Q: Which surface does this nanobody cover on its target, a CoA-binding protein from Nitrososphaerota?
Target: MNYFNIFSRSKNIAVIGLSKNRTKDSYRISQYMESSGYEITPINPTADFIMNKKAFSSLLDLPKNIVKNLDIVNIFRKSEHVLPIIKECIEIKKKYDNLNTIWMQIGIQNNNANTLVSETSLNLVMNKCIMIEHKKYLDSIN
Starting nanobody, numbered sequentially: QVQLVESGGGLVQVGGSLRLSCVVSGSIFELALVGWYRQAPGKRREMVADILAFGREFYAGSVKGRFTISRDNAKKTSYLQMNNVKPEDTGVYYCRLRLLGVYWGQGTQVTVSS

Predicted starting complex, target first:
């Protein structure tokens, strides 16, 4: 499966659990997406800045000019902790309608997330690395 | 190779209008995000406007309502219409393309004079 419409139609990505530690996968993968031309908004309550960008404590703390243009929420949180984040995404989708994708990274899946999004138009991607799938997308258009 | 050629820069009076063009040579322009960035003397390069492959537009707060980005996929061209220009709009304007990578044009100078 390639995710052509997601990658070609998106600009703004909020990354949940983006670590300030440059050696962590969440940092390295977000850096890849930034270098590929996407705008990264870090969500991490333990830091003020990550990747030289202001970090926010939660999705609901995002200013309107960021959240209304958000395309993708990329989640680096353990599977048992994702449902509150999914609910926040659903609230954002109802209010602004721009958010189209919830992307749970490799190793992260939760069947109850499917149930929560089933009445929405949100795309739910589970257990996939956004960097790997983006590379496949680039190969498919080359 | 992907190449970006800006044109349309120059001198414009405060309150006036100017239209910048960016012609993209290379394949698959219609799949790319195309945008305009600017850099004033002594300042960091900043996003002015972006337009996605399917037409969704983004604007910096400082230019919203005054500038309009557009694209013509048949001509592989992006336009930045600058209306009601202000002195703070002075700078070098760069075309930017996101496709297989991120590509930049050489820049075109816009100078707003009173």
């Amino acid at each position: 499966m390639n995710y052509f419409n997601i990658f070609s139609r998106s600009k703004n990505i909020a990354v949940i659990g983006l670590s300030k530690n440059r050696t962590k996968d969440s940092y390295r993968i977000s850096q890849y997406m930034e270098s590929s031309g996407y705008e990264i908004t870090p969500i991490n309550p333990t830091a003020d800045f990550i990747m030289n960008k202001k970090a926010f404590s939660s999705l609901l703390d995002l200013p309107k000019n960021i959240v209304k243009n958000l395309d993708i929420v990329n989640i680096f949180r353990k599977s048992e902790h994702v449902l509150p984040i999914i609910k926040e995404c659903i609230e954002i989708k109802k209010k602004y309608d721009n958010l189209n994708t919830i992307w749970m990274q490799i190793g992260i899946q939760n069947n109850n997330a499917n149930t929560l999004v089933s009445e929405t138009s949100l795309n739910l991607v589970m257990n996939k690395c956004i960097m790997i799938e983006h590379k496949k997308y680039l190969d498919s258009i080359n | 190779q992907v190449q970006l050629v800006e044109s349309g820069g120059g001198l414009v009076q405060v309150g006036g209008s100017l239209r910048l063009s960016c012609v993209v040579s290379g394949s698959i322009f219609e799949l790319a995000l195309v945008g305009w960035y600017r850099q004033a003397p002594g300042k960091r390069r900043e996003m002015v406007a972006d337009i996605l492959a399917f037409g969704r537009e983004f604007y910096a707060g400082s230019v919203k309502g005054r500038f309009t980005i557009s694209r013509d996929n048949a001509k592989k061209t992006s336009y930045l219409q600058m209306n009601n220009v202000k002195p703070e709009d002075t700078g070098v304007y760069y075309c930017r393309l996101r496709l297989l990578g991120v590509y930049w044009g050489q820049g075109t100078q816009v100078t707003v004079s009173s």

A: It covers helix and loop residues around the target's R9, K11, G37 and N69, reaching to I141 near the C-terminus. All structures and outcomes here are predictions, with no binding measured. Each candidate adds binder mutations to the reference, the best design so far.

Q: Is L33R/R96N/V102I predicted to bind better?

A: No, far worse. The reference has L33 against target K11, R96 grazing G37 and V102 against S36; the candidate has no reliable pose. Arginine beside K11 could be repelled, but no mutation is isolated.

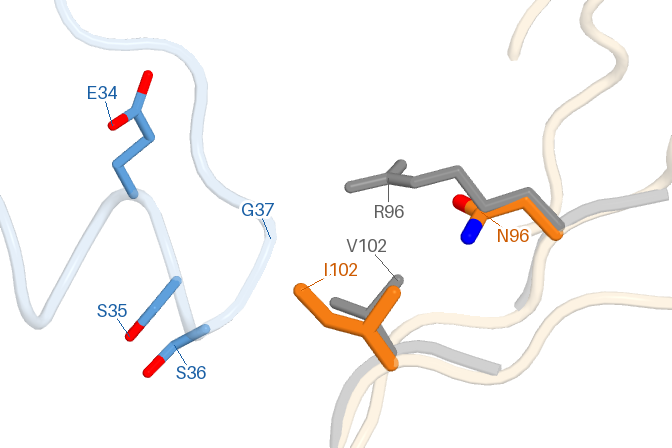
V102I and R96N overlaid on the reference pose near target S36 and G37, with old side chains gray, new ones orange and target residues blue. Each close-up shows one of several predicted models, with close polar atoms joined by dashes; a bond that most other predictions lack is treated as absent in the text.

Q: After A53D/F58L/R96N, how well does it bind?

A: Probably far less well. Binder A53 has no stable contact, while F58 lies against target K11 and N69. Losing that ring or R96 might matter, but no convincing pose emerges.

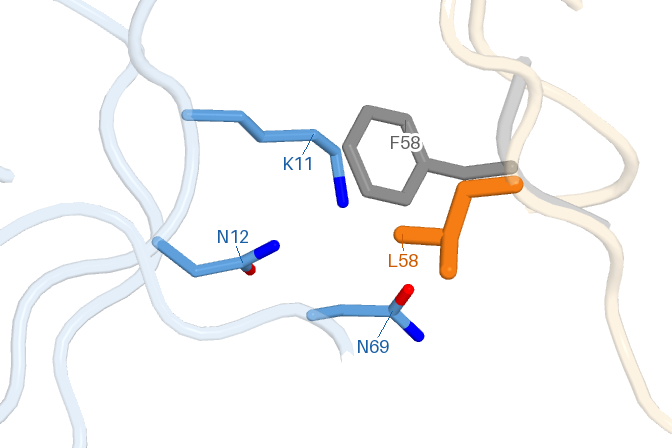
F58L overlaid on the reference pose near target K11 and N69.

Q: What is the expected effect of L33E/L52V/R98S?

A: Much diminished binding, with placement uncertain. Binder L52 only brushes target R9 and S10, but R98 hydrogen-bonds to the backbone of F7 and S10 and rests on S36, G37 and Y38. Serine is probably too short for that, though the blame may be shared.

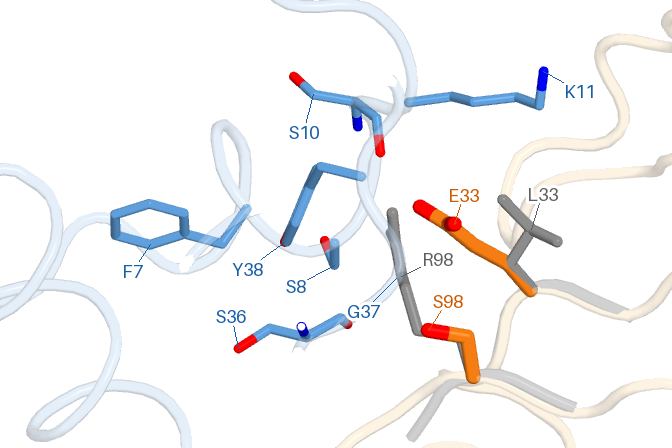
R98S and L33E overlaid on the reference pose near target F7, S10 and K11.

Q: How does L31Y compare with the reference?

A: Binding is likely impaired. This CDR1 leucine nestles against target I141; with the larger, more polar tyrosine, the model finds no dependable pose.

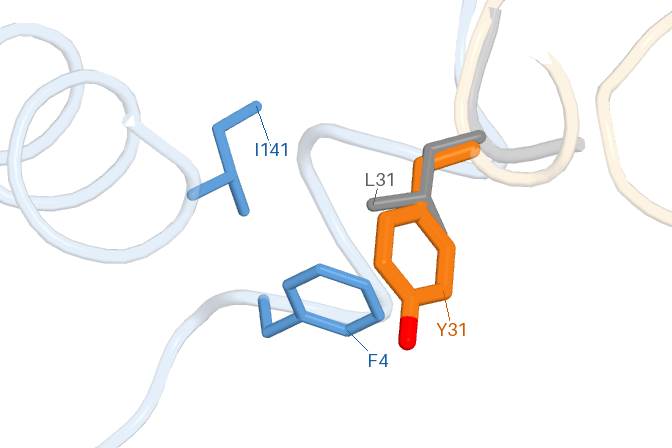
L31Y near target F4 and I141.

Q: What does R56H/R96Q/L99F do to the complex?

A: It is predicted to weaken greatly. Binder R56 hydrogen-bonds to target N98, and L99 touches I141. Histidine may lack the reach and phenylalanine may crowd, but without a credible pose these are guesses.

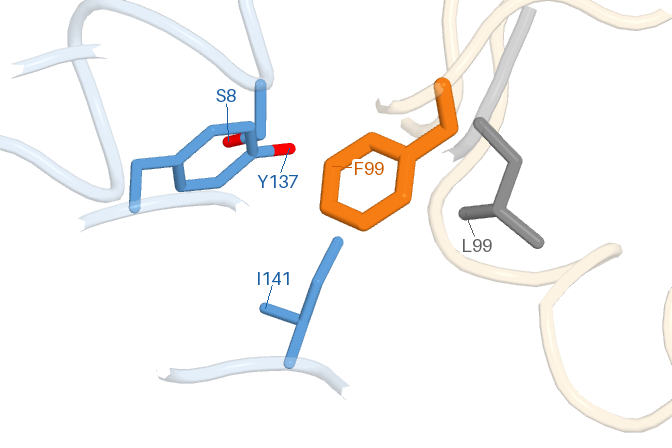
L99F overlaid on the reference pose near target Y137 and I141.

Q: Should I worry about L31Y/F54Q/L99T?

A: No, it should enhance binding, and it becomes the reference. Binder residue 31 shifts from target I141 to F4. Q54 replaces packing on R9 with a hydrogen bond to its backbone, and T99 gives up I141. Binder K64 also leaves the like-charged K68, and L100 loses N142. Since L31Y alone fares worse, its accompanying mutations apparently matter.

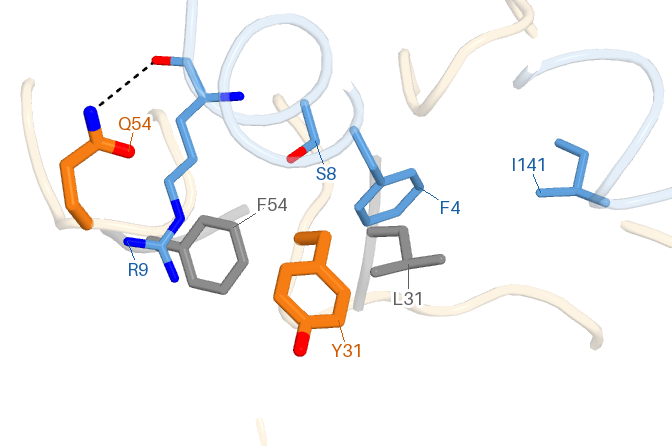
F54Q and L31Y near target F4, R9 and I141.

Q: Is L52Y/R56A/L100V predicted to be the better binder?

A: No, far worse, with no trustworthy pose. In this reference, R56 forms a salt bridge with target D71 and hydrogen-bonds to N98 and the N69 backbone. L100 lies along H134, Y137, L138 and I141. Shortening either could cost contacts, and tyrosine might crowd position 52.

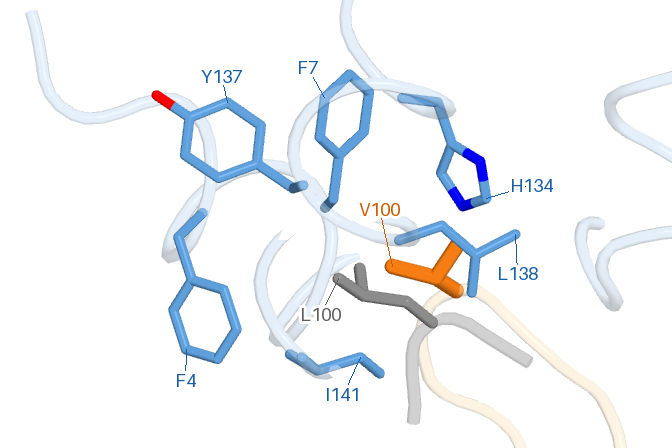
L100V overlaid on the reference pose near target H134, Y137, L138 and I141.

Q: How well does R56D/R98K/L100S bind?

A: Probably much less well, and its placement is unresolved. Aspartate would face target D71 with like charge, lysine offers fewer hydrogen-bond donors than R98, and serine sheds L100's hydrophobic surface. Any could contribute.

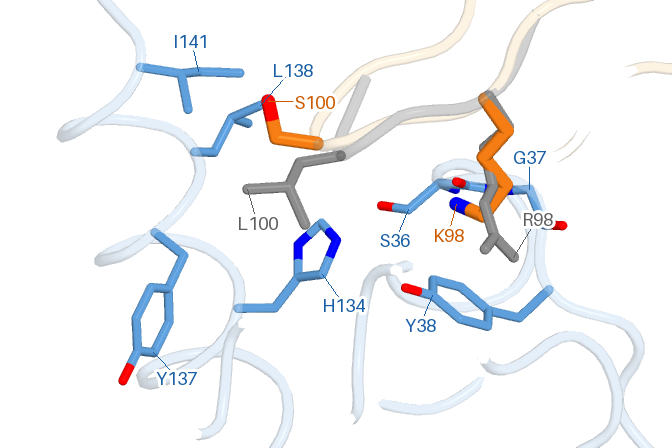
L100S and R98K overlaid on the reference pose near target Y38 and L138.

Q: What is expected from F58L/R98K/G101A?

A: Sharply diminished binding, without a settled pose. Binder F58 loses its ring, and G101, which skims target L138, gains a methyl. Lysine keeps R98's charge but perhaps not its bonds to the F7, S8 and S10 backbone.

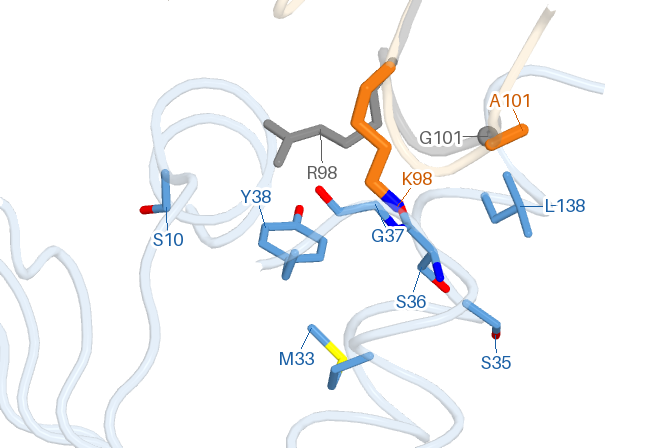
R98K and G101A overlaid on the reference pose near target S10, G37 and L138.

Q: Where does V102T stand against the reference?

A: Likely far behind, with no reliable pose. This CDR3 valine sits against target S36. Threonine is similar in shape but swaps a methyl for a hydroxyl, suggesting that a nonpolar contact matters here.

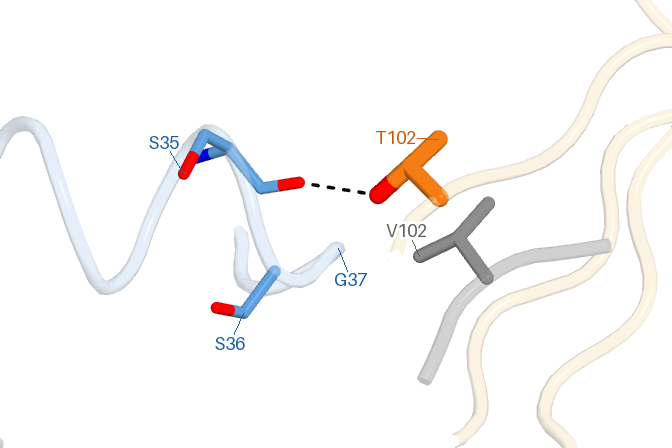
V102T near target S35, S36 and G37.

Q: What does L100Y do to the complex's strength?

A: It is predicted to strengthen it greatly, making this the reference. Tyrosine keeps target I141 and adds N142, leaving H134, Y137 and L138. Binder L52 now packs against R9, and K64 returns near K68. These contacts do not readily explain so large a gain.

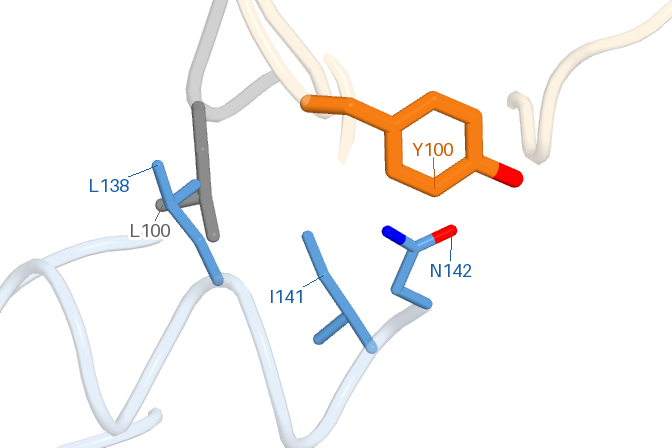
L100Y near target L138, I141 and N142, with the old binder overlaid on the new pose.

Q: Is F58Q/R98M/V102H cause for concern?

A: Yes, binding is predicted to worsen greatly, with no convincing pose. Methionine cannot supply R98's hydrogen bonds, here to the backbone of target F7, S10 and G37. The packing of binder F58 and V102 may also suffer.

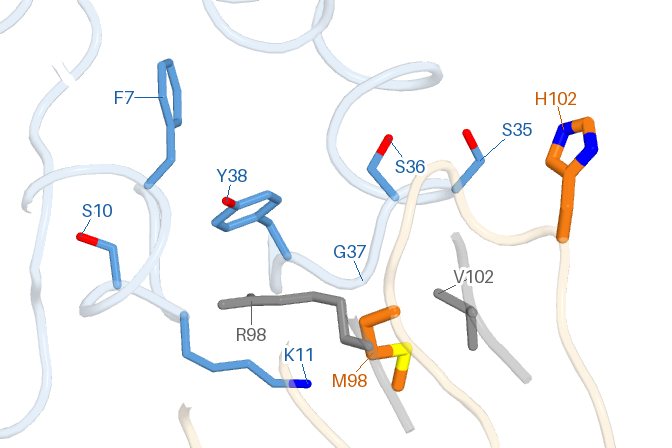
R98M and V102H near target F7, S10, S36 and G37.

Q: Is L52S predicted to bind better?

A: No, far worse, and its placement is uncertain. This CDR2 leucine rests against target R9, and serine presumably lacks the nonpolar bulk to do so.

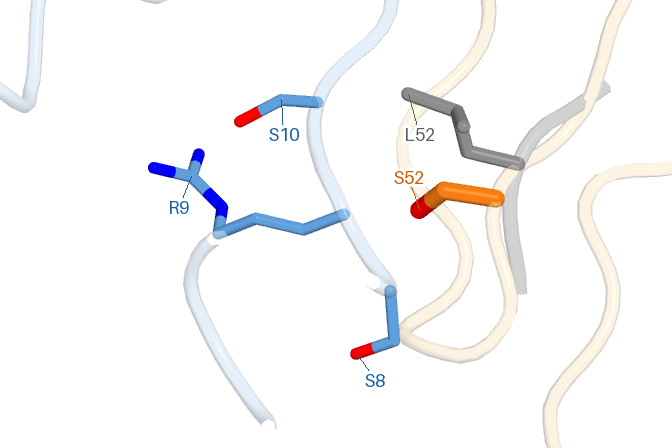
L52S near target S8, R9 and S10.

Q: After A53G/F58D/Y100L, how well does it bind?

A: Probably better, so it becomes the reference. Binder D58 loses target N69 but keeps K11 and adds a salt bridge to it. L100 touches L138, I141 and N142, while position 53 still makes no lasting contact. R96 takes over R98's bond to the G37 backbone, and Q54 loses its bond to R9. The charge pair plausibly helps, but is not isolated.

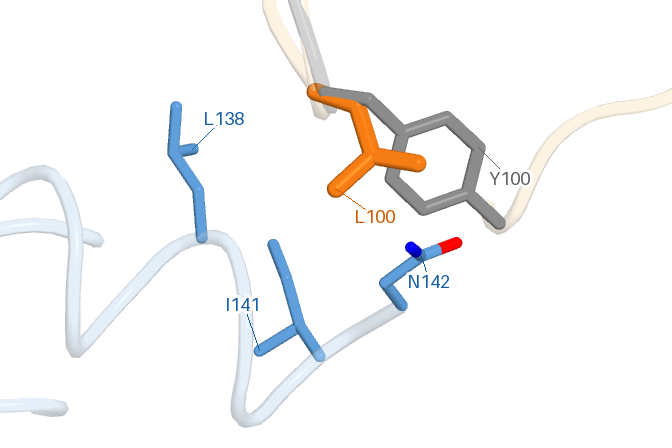
Y100L near target L138, I141 and N142.

Q: What is the expected effect of I28L/Y31L/L52N?

A: Much diminished binding. Binder residue 28 slips to a marginal contact with target I141, while L31 keeps F4 and adds I141. N52 trades packing on R9 for a backbone hydrogen bond, and D58 loses its packing on K11. As with L52S, a polar residue at 52 may be costly.

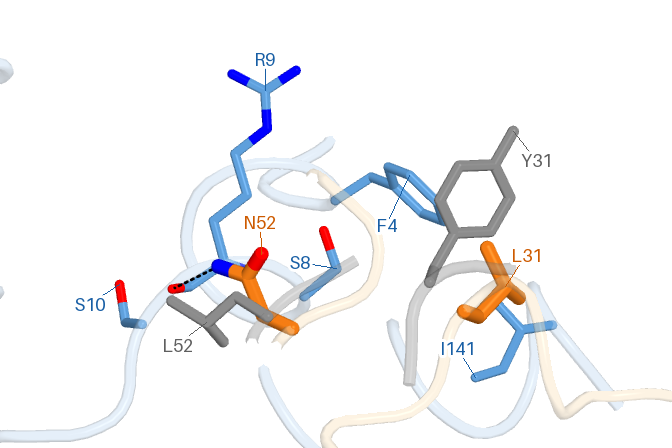
Y31L and L52N near target F4, R9 and I141.

Q: Which design is best overall?

A: The one carrying L31Y/A53G/F54Q/F58D/L99T, predicted to be far better than the start, with a confidently modelled interface.
Final sequence: QVQLVESGGGLVQVGGSLRLSCVVSGSIFEYALVGWYRQAPGKRREMVADILGQGREDYAGSVKGRFTISRDNAKKTSYLQMNNVKPEDTGVYYCRLRTLGVYWGQGTQVTVSS

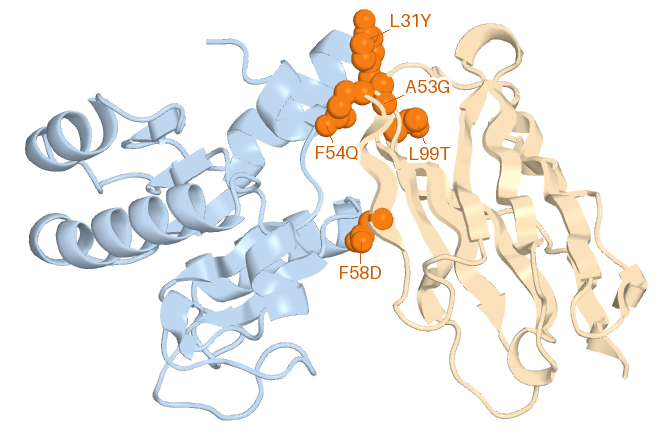
The final complex, with the target pale blue, the binder pale orange and side chains differing from the start as orange spheres.

Q: What does this target want from a binder?

A: The predictions favor charge pairing: binder D50 and D58 with target K11, and R56 with D71. They favor arginines at 96 and 98, hydrogen-bonding to the target backbone at G37 and at F7 and S10, respectively. Every candidate replacing R56, R96 or R98 fares far worse, though always alongside other mutations.

Nonpolar packing completes the modelled interface: binder L52 on target R9, V102 on S36, L33 on K11 and I28 on I141. Position 100 takes leucine or tyrosine against I141, depending on context, and Y31 against F4 is favored only with accompanying mutations. The clearest things to avoid are small polar side chains at 52 and 102.